Student: A single phenylalanine sits among the many charged and polar residues of this site. It belongs to a two-component system response regulator from a Candidatus Omnitrophica bacterium, and the binder is a nanobody.

The target sequence is MTDKKRILIVEDEKAMVDMLTIRLAKDGNYEIISAYDGQEGLQMAQKQNPDLIILDLMLPKLDGYKVCRMLKFSDIHKNIPIIIYSARTQEHDKKLAQECGADAYIPKTLGQSVLVDKIKKILSS

The starting binder is QVQLQESGGGLVQPGGSLRLSCAASGLTYTIKAMGWFRQAPGKEREFVAMIRSRGGSTDYADSVKGRFTISRDNGKNTVYLQMDSLKPEDTAVYYCAAQVWLNVSPTSPEDWDSWGQGTQVTVSS

Predicted complex (target, then binder):
Amino acid sequence: MTDKKRILIVEDEKAMVDMLTIRLAKDGNYEIISAYDGQEGLQMAQKQNPDLIILDLMLPKLDGYKVCRMLKFSDIHKNIPIIIYSARTQEHDKKLAQECGADAYIPKTLGQSVLVDKIKKILSS
Amino acid sequence: QVQLQESGGGLVQPGGSLRLSCAASGLTYTIKAMGWFRQAPGKEREFVAMIRSRGGSTDYADSVKGRFTISRDNGKNTVYLQMDSLKPEDTAVYYCAAQVWLNVSPTSPEDWDSWGQGTQVTVSS
């Protein structure tokens, strides 16, 4: 079915990727693809054209801010919604996420339900 | 971050037309949507129209559908509100607004991150 939404998770911690994958499978009919560093994440976003990206900021090889900025400055990929999902909670971090062009910023401390609800709203609109 | 400047307000007779402009400057690449609100004396600011950066989709308040048209220039840094078939109840200060975070329920002023100073539209005989 062409209506199954593809979500890319870019997160270097495998346990976190596994937890998010289980949580998203529970709450929706999604195709989950994963990248474990920023360079892999960027390449997958460009090649796989996901419908939404969940992006951690602290990534090996290419940090999440750079991944976000490179996608958002691309005429081809700038329309892919990017949710920053980060353990960083300072106002400075949120401002940097805004400046890289992120579509949403969700602290990991708010729990996965906030993230899941945001994904549903973005993908249903 | 994002600065907004309205122009084009004025005095017009019922049935007449006006075209409002809103120019954005600063970190304009962060803009996810631009729109217009209006506020009549003694009333709350109410949603008029919006246009999204992604896909260019538009939404209108029921009270202006078929009479008002929102559009953007090729550079995407200026939006316009073409107001036709103006009525006395359209008299208000019109505010340009921008979202820098993606929000799918746009009618509440608190969901908009940047605001212009406002331009007066007066419809009277």
């Amino acid at each position: 079915m062409t209506d199954k939404k593809r979500i890319l998770i870019v997160e270097d911690e495998k346990a976190m990727v596994d937890m998010l994958t289980i949580r998203l499978a529970k709450d929706g009919n999604y195709e989950i693809i994963s990248a474990y560093d920023g360079q892999e994440g960027l390449q997958m976003a460009q090649k796989q054209n996901p419908d939404l990206i969940i992006l951690d900021l602290m990534l090996p090889k290419l940090d999440g801010y750079k991944v976000c900025r490179m996608l958002k400055f691309s005429d081809i990929h700038k329309n892919i919604p990017i949710i920053i999902y980060s353990a960083r909670t300072q106002e400075h971090d949120k401002k940097l996420a805004q400046e890289c062009g992120a579509d949403a910023y969700i602290p990991k401390t708010l729990g996965q339900s906030v993230l899941v609800d945001k994904i549903k709203k973005i993908l249903s609109s | 971050q994002v600065q907004l400047q309205e122009s084009g307000g004025g005095l017009v007779q019922p049935g007449g037309s006006l075209r409002l402009s809103c120019a954005a400057s600063g970190l304009t690449y962060t803009i996810k949507a631009m729109g217009w609100f209006r506020q009549a004396p003694g009333k709350e600011r109410e949603f008029v129209a919006m246009i999204r950066s992604r896909g260019g989709s538009t939404d209108y308040a029921d009270s202006v559908k078929g009479r008002f048209t929102i559009s953007r220039d090729n550079g995407k840094n200026t939006v316009y509100l073409q107001m036709d078939s103006l009525k006395p109840e359209d008299t208000a200060v019109y505010y340009c607004a921008a979202q820098v975070w993606l929000n799918v329920s746009p009618t509440s002023p608190e969901d908009w991150d940047s605001w212009g100073q406002g331009t007066q539209v007066t419809v009277s005989s």

Tutor: Numbering runs sequentially along each chain, with no antibody scheme. Every structure and change in binding here is computed rather than measured.

Student: The first round is R54K/L102A. Arg54 in CDR2 touches target Asn79 and Pro81. Leu102 in CDR3 lies against target Asp103 and Ile122, with backbone hydrogen bonds to Asp103 and Lys118. Does this disrupt association?

Tutor: Yes, predicted association is severely disrupted, and no reliable pose emerges. Alanine may leave too little side chain against target Ile122, though the lysine could also contribute.

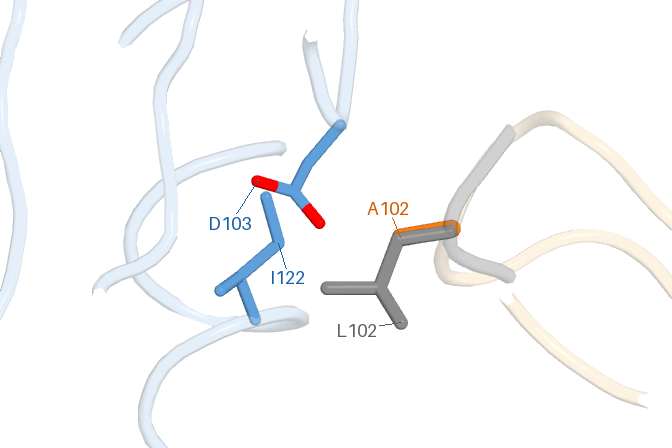
L102A beside target Asp103 and Ile122, with the old side chain gray, the new one orange and target residues blue. In every panel, a dashed line is a polar contact in that particular model; the text follows the consensus of the predictions, so the two can differ.

Student: Next is K32S/L102I. Lys32 in CDR1 forms a salt bridge with target Asp103 and hydrogen-bonds to the target's Gly101 backbone, while Leu102 reaches target Ile122. Is binding preserved, improved or reduced?

Tutor: Greatly reduced, in the prediction, with no trustworthy placement. Serine cannot make the salt bridge, and isoleucine branches close to a backbone that bonds to the target. Either might be responsible.

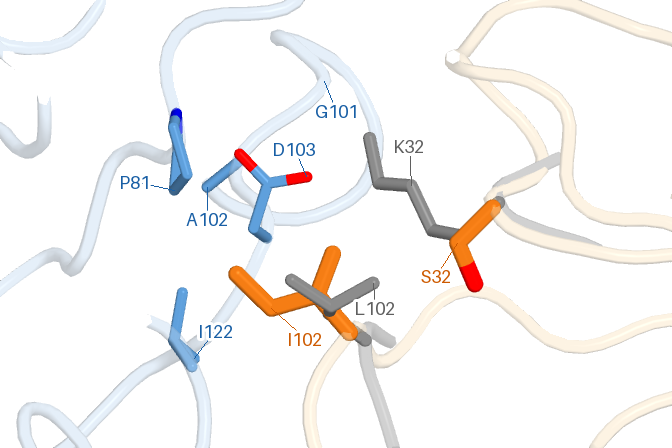
K32S/L102I laid onto the earlier pose, near target Gly101, Asp103 and Ile122.

Student: R54L/L102M replaces the arginine by target Asn79 and Pro81 and the leucine by target Ile122. Beneficial, detrimental or neutral?

Tutor: Beneficial, as modelled, and it becomes the baseline. Leu54 touches target Asn79, Met102 keeps the backbone bonds, and binder Asn103 gains a backbone hydrogen bond to target Lys118. Flexible methionine may let the loop settle, but the substitutions cannot be credited separately.

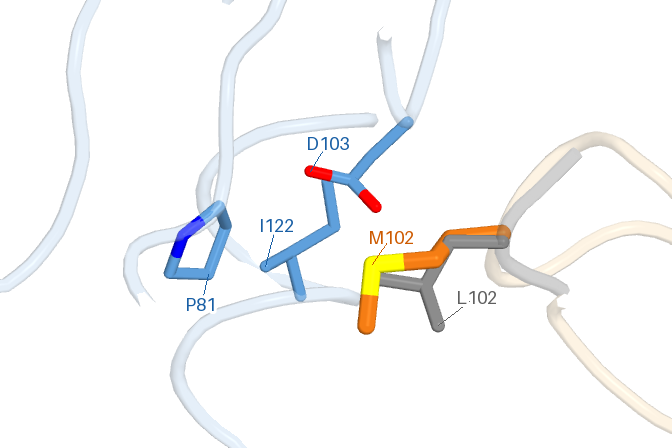
L102M with target Pro81, Asp103 and Ile122.

Student: K32E/N103H alters the lysine paired with target Asp103 and the asparagine that meets target Lys118, Lys121 and Ile122. Does it bind better?

Tutor: No, it is predicted to be far worse, without a dependable pose. Glutamate would face target Asp103 with a like charge, a plausible cause, although histidine's share is unknown.

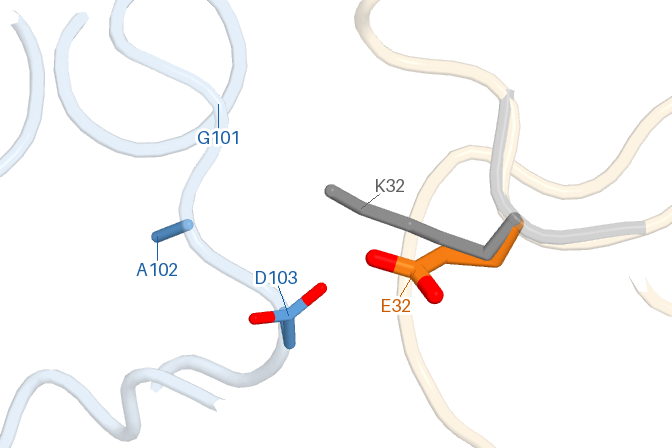
K32E laid onto the earlier pose, near target Gly101, Ala102 and Asp103.

Student: In M102R/N103W, the outgoing methionine lies along target Asp103, and the asparagine bonds to target Lys118 through its backbone. Would it be worth keeping?

Tutor: No, computed binding declines steeply and the placement becomes uncertain. Arginine brings positive charge near the target's lysines, and tryptophan may be too bulky there.

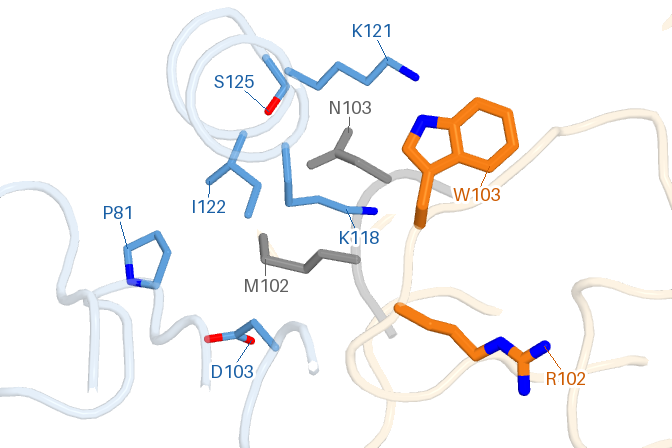
M102R/N103W laid onto the earlier pose, near target Asp103, Lys118, Lys121 and Ile122.

Student: Suppose we introduce T30I/V100L/V104N. Thr30 grazes target Gln98 and Glu99, Val100 rests on Gln98, and Val104 just brushes target Lys118. What happens?

Tutor: Binding is expected to improve, making this the baseline. Ile30 settles against target Gln98 and Asn104 against target Lys121, while Leu100 makes only light contact and binder Asn103 loses its hold on the lysines. The new packing may outweigh those losses, though no substitution is isolated.

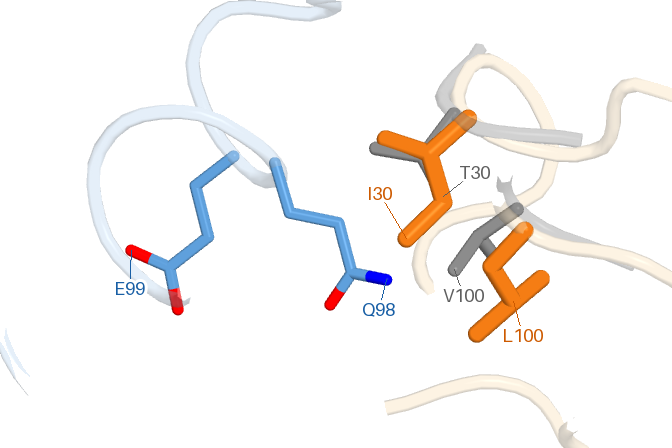
T30I/V100L beside target Gln98 and Glu99.

Student: Now Y29M/L100I. Tyr29 lies against target Phe73 and hydrogen-bonds to the target's Glu99 backbone, while Leu100 skims target Gln98 and Ala102. Is association disrupted?

Tutor: Yes, heavily, according to the prediction, which finds no convincing pose. Methionine has neither tyrosine's ring nor its hydroxyl, which may matter more than reshaping the lightly engaged leucine.

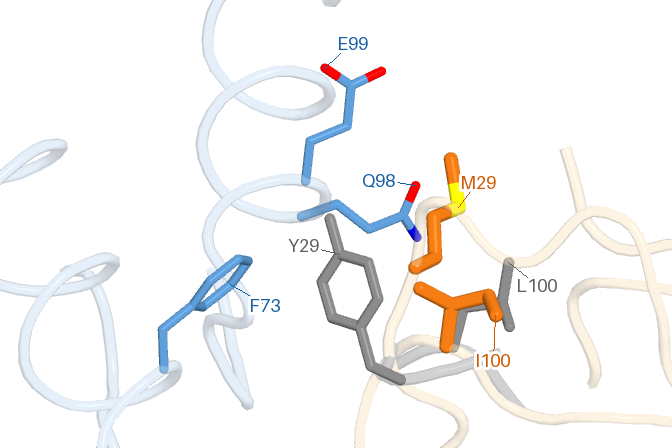
Y29M/L100I laid onto the earlier pose, near target Phe73, Gln98 and Glu99.

Student: What of W101F/N103Q/N104D? Trp101 nestles among target Lys94, Gln98 and Ala102 through Tyr105. Asn103 grazes target Lys118, and Asn104 touches target Lys121. Is binding preserved, improved or reduced?

Tutor: Predicted binding is reduced. Phe101 occupies the same pocket, Gln103 stays peripheral, and Asp104 gains a salt bridge to target Lys118. However, binder Tyr29 loses target Phe73 and its hydrogen bond. The smaller ring at 101 may shift the binder enough to disturb CDR1.

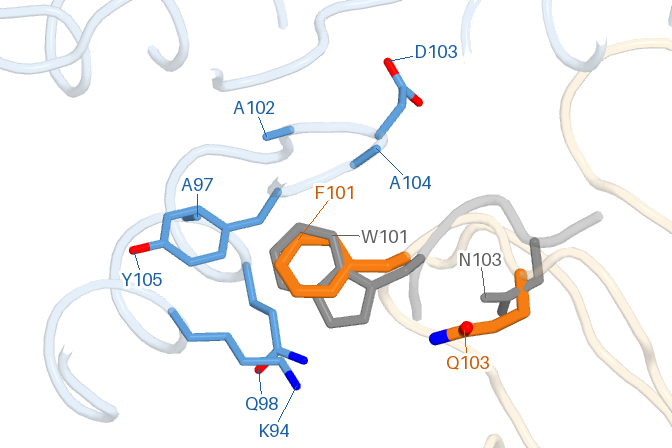
W101F/N103Q with target Lys94, Ala97, Gln98 and Tyr105.

Student: Y29W/N104K exchanges the tyrosine on target Phe73 and the asparagine on target Lys121. Which label fits: beneficial, detrimental or neutral?

Tutor: Detrimental, by the prediction. Trp29 retains both target Phe73 and the bond to Glu99, but Lys104 finds no lasting contact, and Met102 loses its bond to target Lys118. Repulsion from the target's lysines is a reasonable guess.

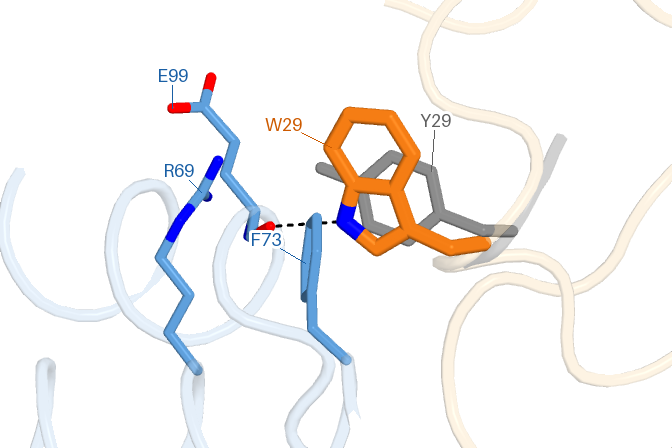
Y29W with target Arg69, Phe73 and Glu99.

Student: K32W/L54W replaces the partner of target Asp103 and the leucine lying by target Asn79 and Pro81. Is binding better?

Tutor: No, modelled binding is much worse, and no pose is credible. Tryptophan cannot supply the salt bridge, and the large rings may crowd these target loops.

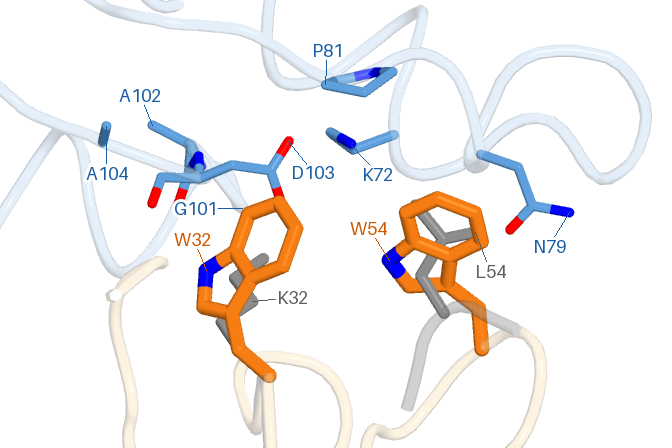
K32W/L54W laid onto the earlier pose, near target Asn79, Pro81 and Asp103.

Student: Take Y29F/L100F. Tyr29 engages target Phe73 and the Glu99 backbone, and Leu100 is at the fringe of target Gln98. Is this worth adopting?

Tutor: No, predicted binding falls sharply. Phe29 leaves target Phe73 for Gln98 and Glu99, Ile30 moves from Gln98 to Phe73 and Gly101, and Phe100 meets Gln98. Losing the hydroxyl may let CDR1 slip.

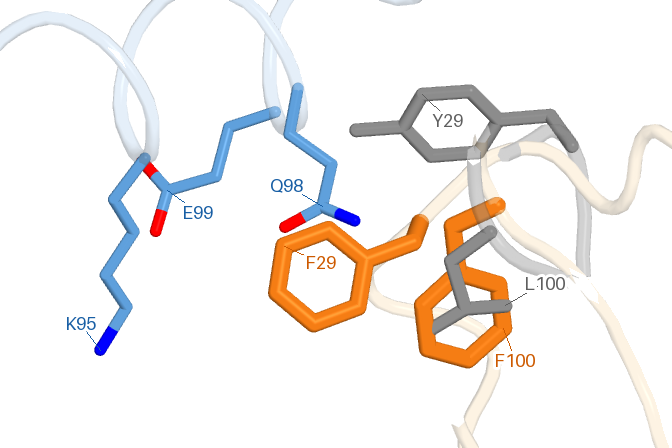
Y29F/L100F with the old binder laid onto the new pose, near target Lys95, Gln98 and Glu99.

Student: Suppose L100H/W101F goes in, replacing the leucine that skims target Gln98 and the tryptophan between target Lys94 and Tyr105. What follows?

Tutor: Binding is expected to weaken greatly. His100 touches target Gln98 and Phe101 stays in the pocket, but Tyr29 again loses target Phe73 and its hydrogen bond. Both W101F variants show this, suggesting that tryptophan helps position the binder, though neither changes it alone.

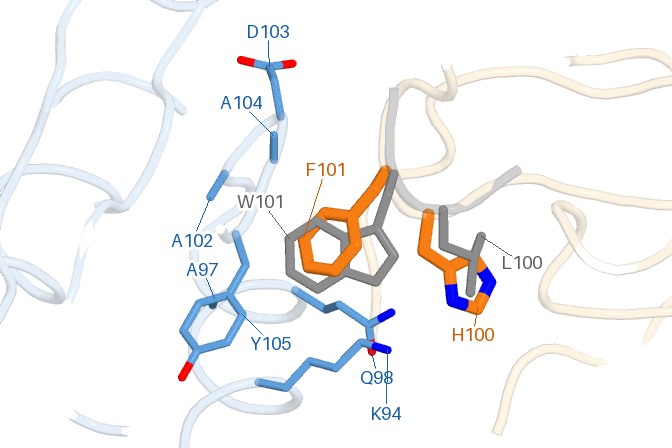
L100H/W101F with target Lys94, Gln98, Asp103 and Tyr105.

Student: In N103E/W112Y, Asn103 only brushes target Lys118, and Trp112 in CDR3 has no persistent target contact. Does it disrupt association?

Tutor: No, predicted association is promoted, and this becomes the baseline. Glu103 sits loosely by target Lys118 and Lys121, Tyr112 makes no lasting contact, and Asn104 gains a hydrogen bond to Lys118. Negative charge probably suits these lysines, but the contacts reveal nothing about the tyrosine's part.

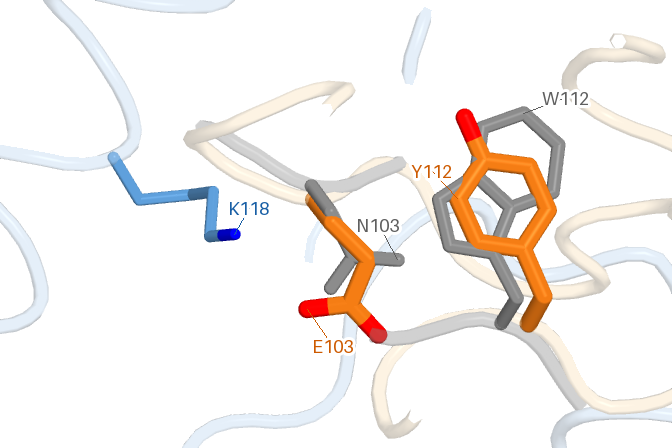
N103E/W112Y with target Lys118.

Student: Next comes L54F/N104L. Leu54 touches target Asn79, and Asn104 hydrogen-bonds with target Lys118 and Lys121. Is binding preserved, improved or reduced?

Tutor: Strongly reduced, as computed. Phe54 still touches target Asn79, but Leu104 disengages, and Lys32 loses a bond to the target's Ala102 backbone. Leucine's inability to form side-chain hydrogen bonds likely contributes.

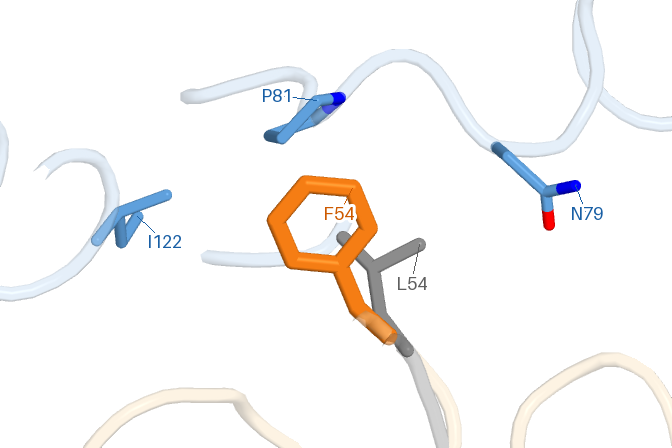
L54F with target Asn79, Pro81 and Ile122.

Student: I30S/L100M/N104R changes both residues resting on target Gln98, plus the asparagine bonded to the target's lysines. Beneficial, detrimental or neutral?

Tutor: Highly detrimental, in the prediction. Ser30 hydrogen-bonds to the target's Gln98 backbone and Met100 touches that residue, while Arg104 makes no stable contact. As with lysine, positive charge seems ill suited there, although losing isoleucine's bulk may also cost something.

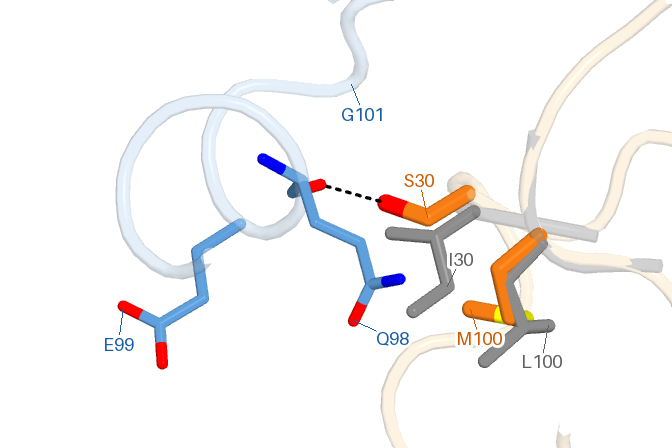
I30S/L100M with target Gln98, Glu99 and Gly101.

Student: Y29K/L54F replaces the tyrosine against target Phe73 and the leucine against target Asn79. Does it bind better?

Tutor: No, it is predicted to bind far worse, with no reliable arrangement. Lysine offers target Phe73 no aromatic partner. Still, L54F appears in another large decline, so it may share the blame.

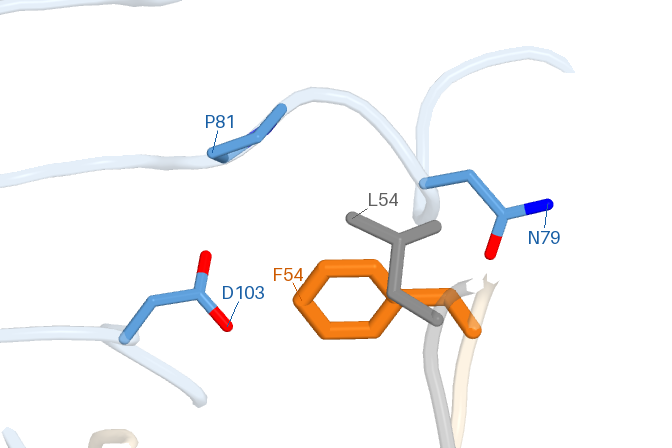
L54F laid onto the earlier pose, near target Asn79, Pro81 and Asp103.

Student: Consider Y29F/M102L. Tyr29 holds target Phe73 and the Glu99 backbone, and Met102 lies along target Asp103 and Ile122. Would it be worth keeping?

Tutor: No, modelled binding drops a long way. Leu102 reproduces methionine's contacts, whereas Phe29 and Ile30 shift just as they do with Y29F/L100F. That repetition points to the missing hydroxyl.

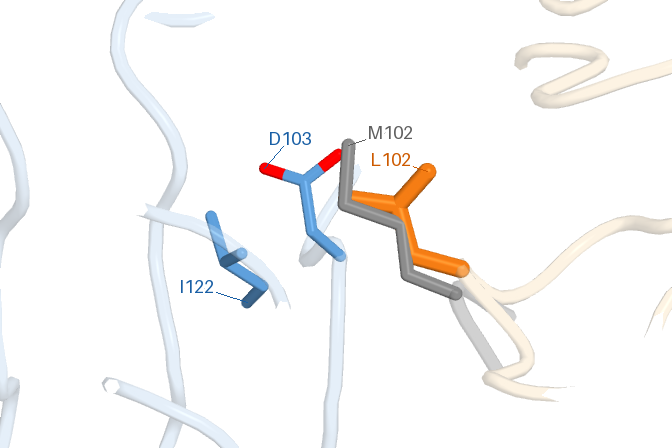
M102L with target Asp103 and Ile122.

Student: Which design comes out best overall?

Tutor: The one carrying T30I/R54L/V100L/L102M/N103E/V104N/W112Y. It has a confidently modelled interface and is predicted to bind far better than the start.

Its sequence is QVQLQESGGGLVQPGGSLRLSCAASGLTYIIKAMGWFRQAPGKEREFVAMIRSLGGSTDYADSVKGRFTISRDNGKNTVYLQMDSLKPEDTAVYYCAAQLWMENSPTSPEDYDSWGQGTQVTVSS

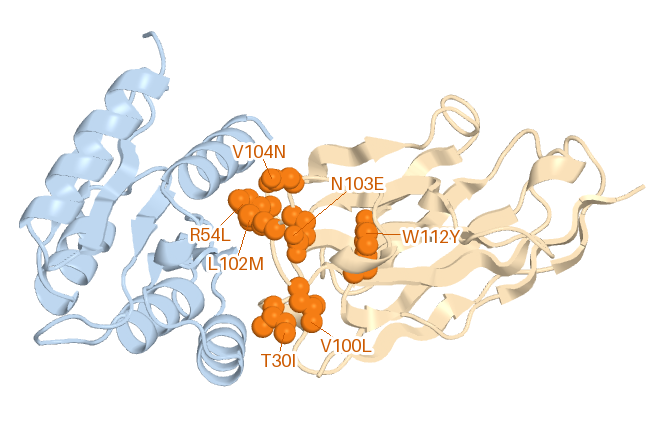
The final complex, with the target pale blue, the binder pale orange and side chains that differ from the start as orange spheres.

Student: So what does this target want from a binder?

Tutor: The predictions favor tryptophan at binder position 101, in the pocket between target Lys94 and Tyr105, and lysine at 32, paired with target Asp103. At 29 they favor tyrosine, whose ring meets target Phe73 while it hydrogen-bonds to the Glu99 backbone. Position 102 suits methionine, or perhaps leucine, with its backbone bonded to target Asp103 and Lys118.

Around that core, they favor aliphatic side chains at 30 and 100 against target Gln98, leucine at 54 by target Asn79, and glutamate at 103 with asparagine at 104 facing target Lys118 and Lys121. They disfavor positive charge at 102 or 104, leucine at 104, aromatic bulk at 54, a smaller ring at 101, and losing the charge at 32 or the hydrogen bond at 29. Since the substitutions always come in groups, each of these preferences remains an inference.